User: I have a nanobody and its target, a DUF6314 domain-containing protein from Rhodobacterales.

Target: MLTLADFAGTWRLHRTIEDHLGPPGRFEGVASLRPEGDGLRYREDGVLRLGDGPAMAAHRDYLWHHAGDLIEVRFPDGRPFHAFRPEGCAPGTDHPCGLDLYRVTYDVTAWPAWGTEWVVTGPAKDYRMRSAYRRA

Starting nanobody: EVQLQASGGGLVQPGGSLRLSCAASGITVEYFIMSWYRQAPGKQREVVATIINDDNIHYQDSVEGRFTISRDMAKNTVYLQMNSLKPEDTAVYFCNARSAYYERLNYWGQGTQVTVSS

How does the starting design sit?

Reply: Every structure and outcome here is a prediction, with no binding measurements behind it. Numbering runs sequentially along each chain, not by an antibody scheme.

CDR3 lies against the target's strands. Its Y101 rests on target I17, D19, L50, Y127 and M129, hydrogen-bonding to D19 and, through its own backbone, to R60. Its Y102 sits among target F27, L48, A58, H59 and R60 and hydrogen-bonds to R15 and E44. Nearby, binder A100 makes a backbone hydrogen bond to target Y127. CDR1 reaches target P23, L50 and M56, while CDR2 meets the loop residues L21 and A124.

User: What does N56→Y/Y101→I do to the nanobody?

Reply: The predicted effect is strongly negative, and the variant cannot be placed reliably. N56 in CDR2 only grazes target L21 and P123, whereas Y101 is deeply engaged. Isoleucine lacks its ring and the hydroxyl suited to target D19, a plausible cause, though the two replacements are not separated.

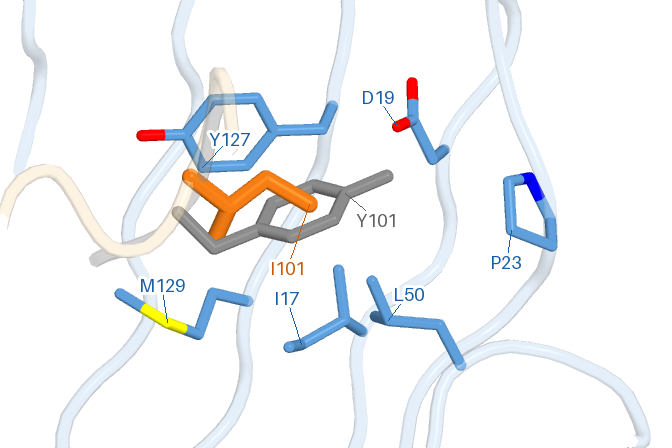
Y101→I beside target I17, D19, L50 and Y127, with the old side chain gray, the new one orange and target residues blue. Each close-up shows one of several predicted models, with close polar atoms joined by dashes; only those that persist from model to model count as bonds in the text.

User: And N53→S/Y102→F?

Reply: This variant is predicted to bind far more weakly, with no dependable pose. N53 in CDR2 hydrogen-bonds to the backbone of target L21, which the shorter serine may not reach. Phenylalanine keeps the ring at 102 but has no hydroxyl for target R15 and E44. Either loss could matter.

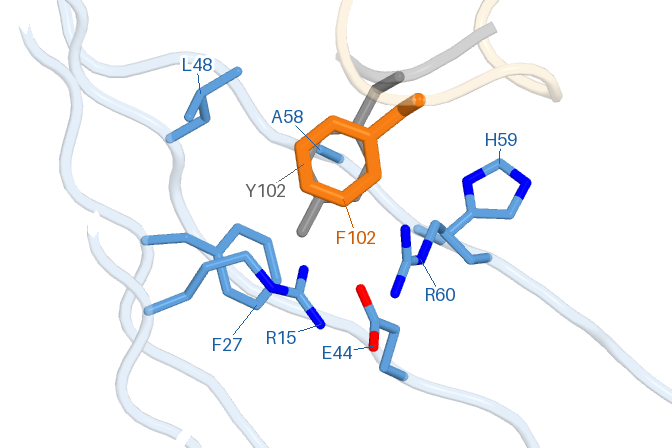
Y102→F with target R15, F27, E44 and L48.

User: What about Y101→W alone?

Reply: Weaker binding is predicted, and the pose becomes uncertain. Tryptophan is aromatic too, but it is larger and carries its hydrogen-bond donor elsewhere. I infer that the site around target I17, D19 and Y127 suits tyrosine's particular shape and hydroxyl.

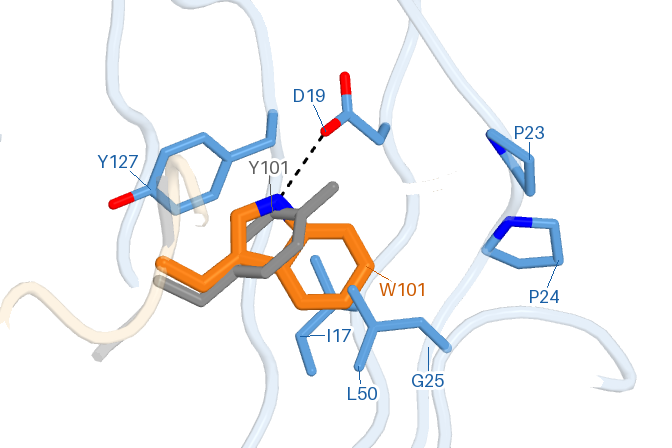
Y101→W with target I17, D19, L50 and Y127.

User: How does I52→V/Y102→V fare?

Reply: Its predicted effect is negative, and no trustworthy pose emerges. I52 in CDR2 leans on target A124, and valine trims it by just a methyl group. At 102, valine gives up both ring and hydroxyl, which looks like the bigger disturbance.

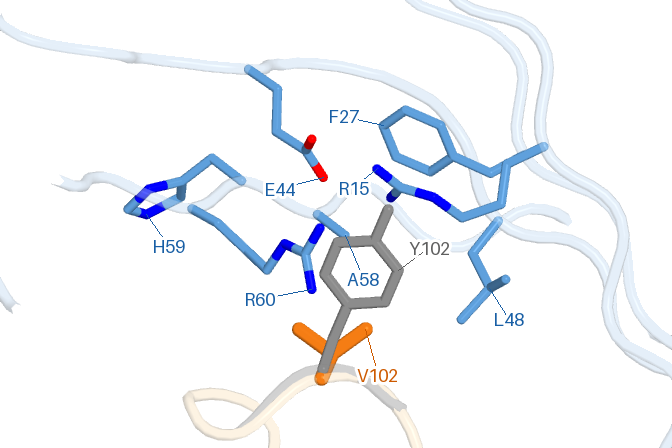
Y102→V with target R15, F27, E44 and H59.

User: What happens with Y102→M?

Reply: On its own, it is predicted to make the nanobody bind much more weakly. The placement is again uncertain. Methionine could offer hydrophobic surface to target F27 and L48, but it is a poor partner for charged R15 and E44. Hydrophobic bulk apparently is not enough here.

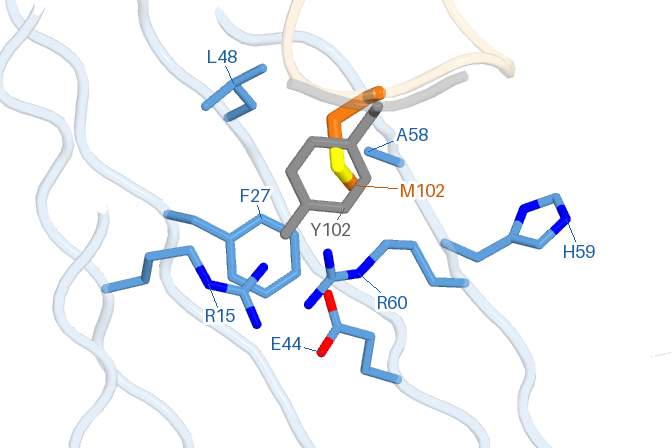
Y102→M with target R15, F27, E44 and L48.

User: And G26→S/I52→T?

Reply: The pair has a large negative predicted effect and leaves the pose unresolved. G26 in CDR1 only brushes target P54, and serine may restrict its backbone. Threonine puts a polar group where I52 meets target A124. These modest contacts do not readily explain so large a loss.

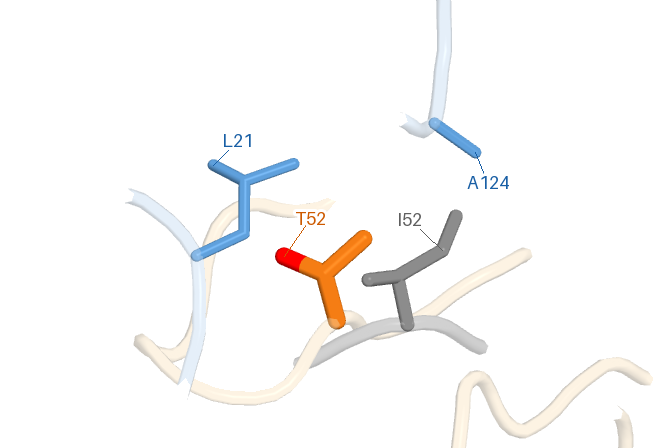
I52→T with target L21 and A124.

User: What comes of H58→F/R104→N?

Reply: This variant is predicted to bind more tightly and becomes the working design. H58 in CDR2 has no lasting target contact, while phenylalanine just reaches target P123. In CDR3, R104 lies against target H59 and hydrogen-bonds to it. Asparagine stays against H59 and bonds to the backbone of both A57 and H59, and binder L105 gains contact with target M56. A short amide may suit this exposed strand backbone, but the credit belongs to the pair.

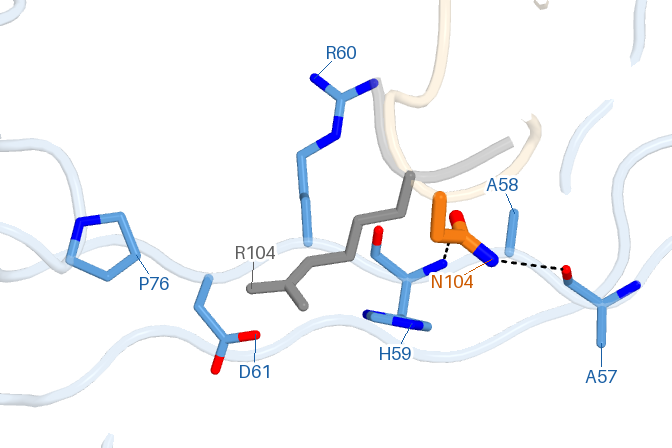
R104→N with target A57, A58 and H59.

User: What does N56→R do on that background?

Reply: The predicted effect is positive, so it joins the working design. Asparagine hardly reaches target L21. Arginine lies along it and hydrogen-bonds to the backbone of target P123, while binder F58 settles against that proline. Its long chain and donor-rich tip seem to let it touch the leucine and the loop backbone at once.

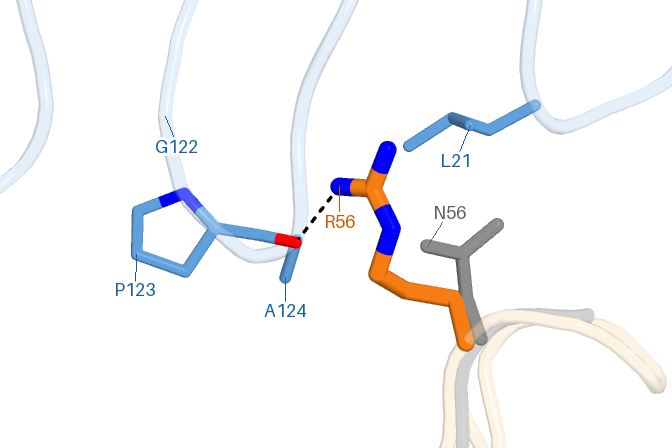
N56→R with target L21, G122, P123 and A124.

User: How about Y102→L/L105→F?

Reply: Much weaker binding is predicted, without a reliable pose. Leucine at 102 cannot make tyrosine's hydrogen bonds to target R15 and E44, in keeping with the earlier losses there. Phenylalanine might also crowd target M56, where L105 rests, but its share is unknown.

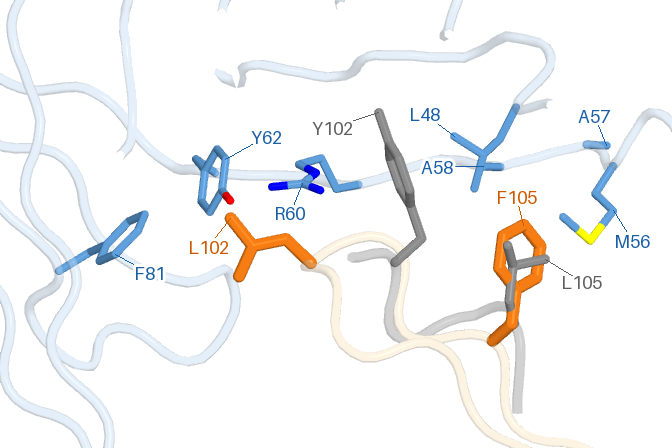
Y102→L/L105→F laid onto the working design's pose, with target L48, M56, A58 and R60.

User: And I52→V/N104→S?

Reply: The predicted effect is about neutral, and neither is kept. Valine holds the contacts isoleucine makes with target L21 and A124. Serine stays against target H59 but loses the backbone hydrogen bonds, while binder L105 picks up target A58. Those bonds may be dispensable, or other changes may offset their loss.

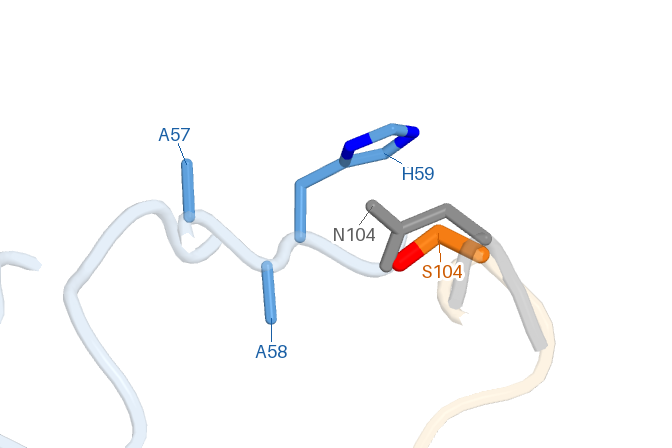
N104→S with target A57, A58 and H59.

User: What about Y31→H/I52→V?

Reply: Together they are predicted to bind more tightly, and both are carried forward. Y31 in CDR1 touches target P23, L50, G51 and G53 and hydrogen-bonds to D52. The smaller histidine keeps P23 and L50 and bonds to the backbone of L50 instead. Valine's contacts match isoleucine's, so histidine's fit is the likelier explanation, though it is not tested alone.

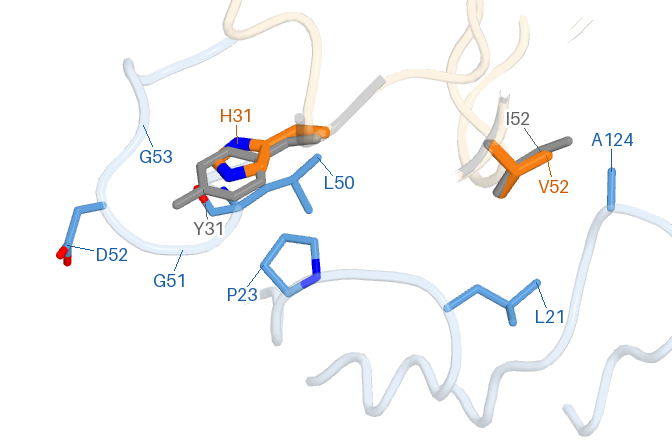
Y31→H/I52→V with target L21, P23, L50, D52 and A124.

User: What does T28→I/F58→Y do?

Reply: Here the predicted effect is positive, and the working design takes both. T28 in CDR1 only skims target G53 and P54, whereas isoleucine makes a proper nonpolar contact with P54. Tyrosine at 58 keeps its ring on target P123 and adds a hydrogen bond to that residue's backbone. Binder I33 also gains target A124. Either replacement could contribute.

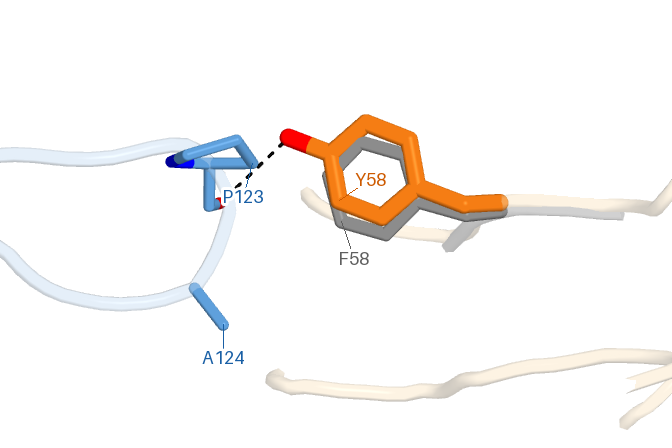
F58→Y with target P123 and A124.

User: And F32→S?

Reply: Predicted binding is essentially unchanged, and F32 stays. Serine gives up this CDR1 position's contact with target M56, and binder Y102 loses touch with target L48. Neither contact appears to carry much weight.

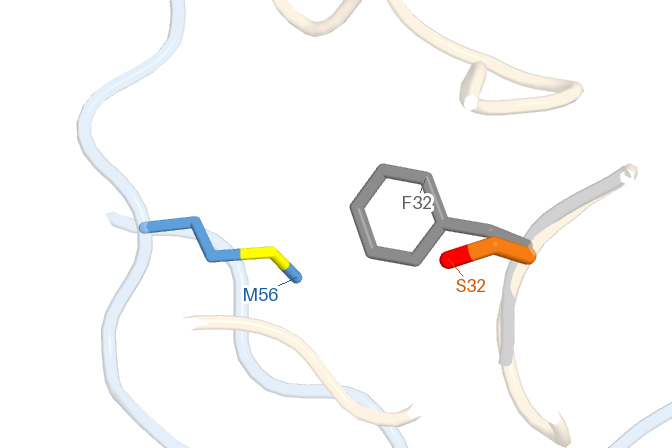
F32→S with target M56.

User: What if H31→Y/R56→N restores those starting residues?

Reply: That variant is predicted to bind more weakly. Tyrosine trades the backbone hydrogen bond at target L50 for one to D52. Asparagine loses the bonds arginine now makes to the backbone of target G122 and P123, and scarcely meets L21. Binder I33 also leaves target A124. This agrees with arginine's earlier gain, without isolating position 31.

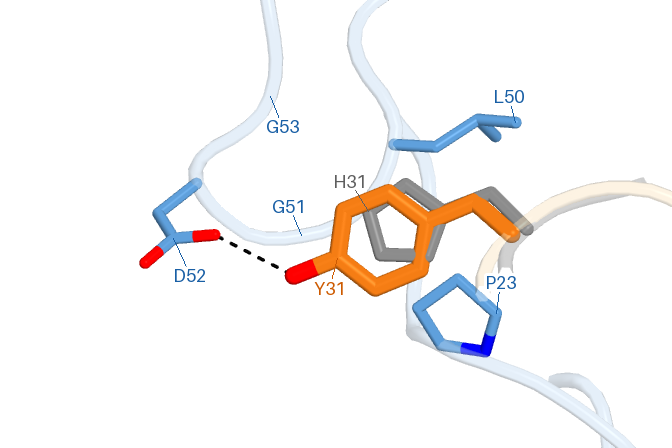
H31→Y with target P23, L50, G51 and D52.

User: How does R56→T/Y102→W turn out?

Reply: Its predicted effect is heavily negative. Threonine makes no lasting target contact. Tryptophan fills the site at 102, reaches target I17 and M129 as well, and still hydrogen-bonds to E44, but no longer to R15. Binder L105 loses target M56. The wider contact evidently cannot make up for the losses, whichever replacement matters more.

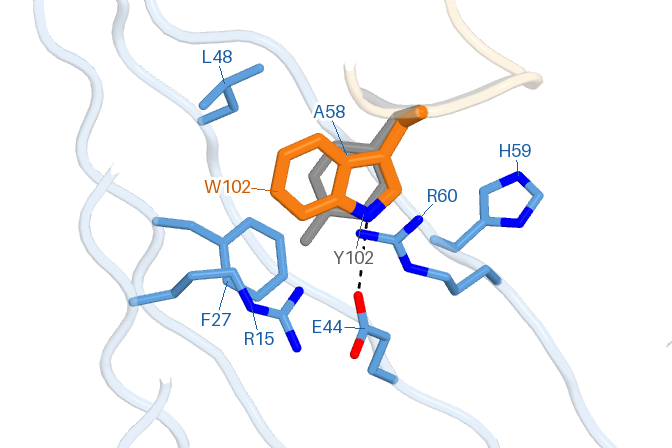
Y102→W with target R15, F27, E44 and L48.

User: And H31→L/R56→Y?

Reply: The nanobody is predicted to bind far more weakly. Leucine still touches target P23 and L50, and tyrosine still touches target L21, but the hydrogen bonds to the backbone of L50, G122 and P123 disappear. This suggests that nonpolar contact alone does not satisfy this pair of positions.

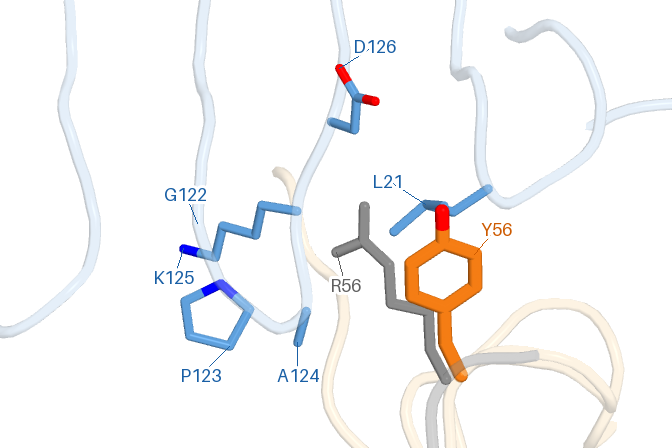
R56→Y with target L21, G122 and P123.

User: What about G26→T/Y102→K?

Reply: The predicted effect is sharply negative, with no credible pose. Threonine adds a branched side chain where glycine skirts target P54. Lysine might pair with target E44, but it lacks tyrosine's ring and would bring positive charge near target R15 and R60.

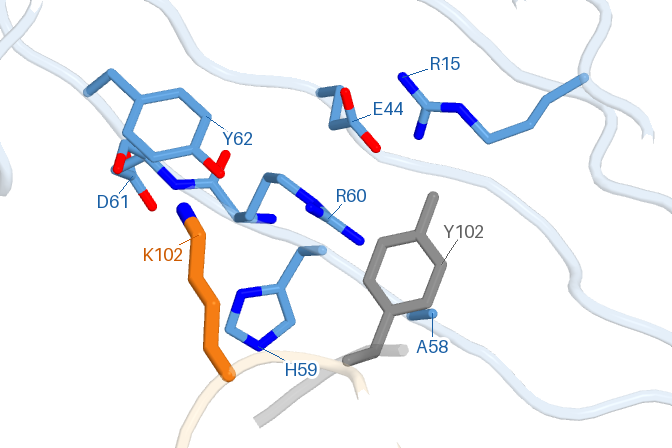
Y102→K laid onto the working design's pose, with target R15, E44, H59 and R60.

User: And G26→T by itself?

Reply: It too is predicted to bind more weakly, though less drastically, so Y102→K probably adds to the previous loss. Threonine still only grazes target P54, but other contacts shift. Binder I28 loses target P54 and Y101 no longer lies against target D19, while binder E30 and F32 gain target P23 and L50, respectively. Glycine may permit a CDR1 shape that threonine disturbs, and it stays.

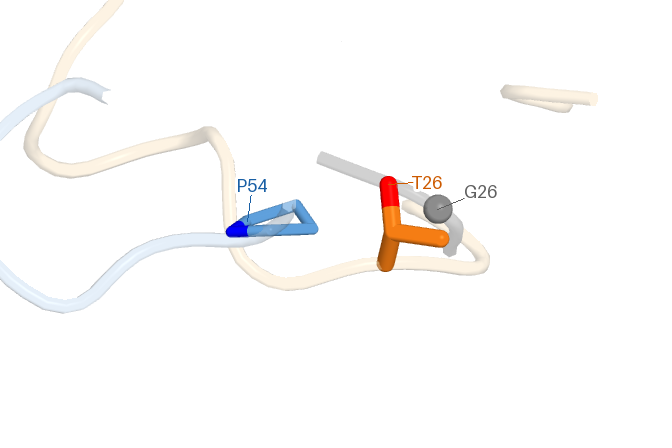
G26→T with target P54.

User: Which design comes out best overall?

Reply: The one carrying T28→I/Y31→H/I52→V/N56→R/H58→Y/R104→N. It is predicted to bind much more tightly than the start, with a confidently modelled interface.

Final nanobody: EVQLQASGGGLVQPGGSLRLSCAASGIIVEHFIMSWYRQAPGKQREVVATIVNDDRIYYQDSVEGRFTISRDMAKNTVYLQMNSLKPEDTAVYFCNARSAYYENLNYWGQGTQVTVSS

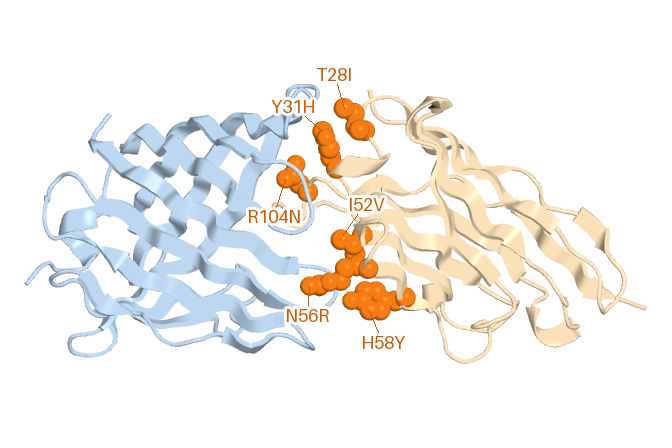
The whole final complex, with the target pale blue, the binder pale orange and side chains that differ from the start as orange spheres.

User: So what does this target want from a binder?

Reply: The predictions favor two tyrosines at the CDR3 core: Y101 against target I17, D19 and Y127, and Y102 between the hydrophobic F27 and L48 and the charged R15 and E44. Every variant replacing either does worse, even with another aromatic residue.

Around that core, they favor side chains that combine close contact with hydrogen bonds to the target's backbone. Arginine at binder 56, reaching target G122 and P123, has the clearest support. Histidine at 31, tyrosine at 58 and asparagine at 104 follow the same pattern, though each arrives in a paired change, as does the nonpolar I28 against target P54. Binder position 52 accommodates isoleucine or valine, and 32 tolerates serine.

They argue against replacing either core tyrosine, adding a side chain at binder G26, or giving up R56's backbone hydrogen bonds for a shorter or aromatic residue.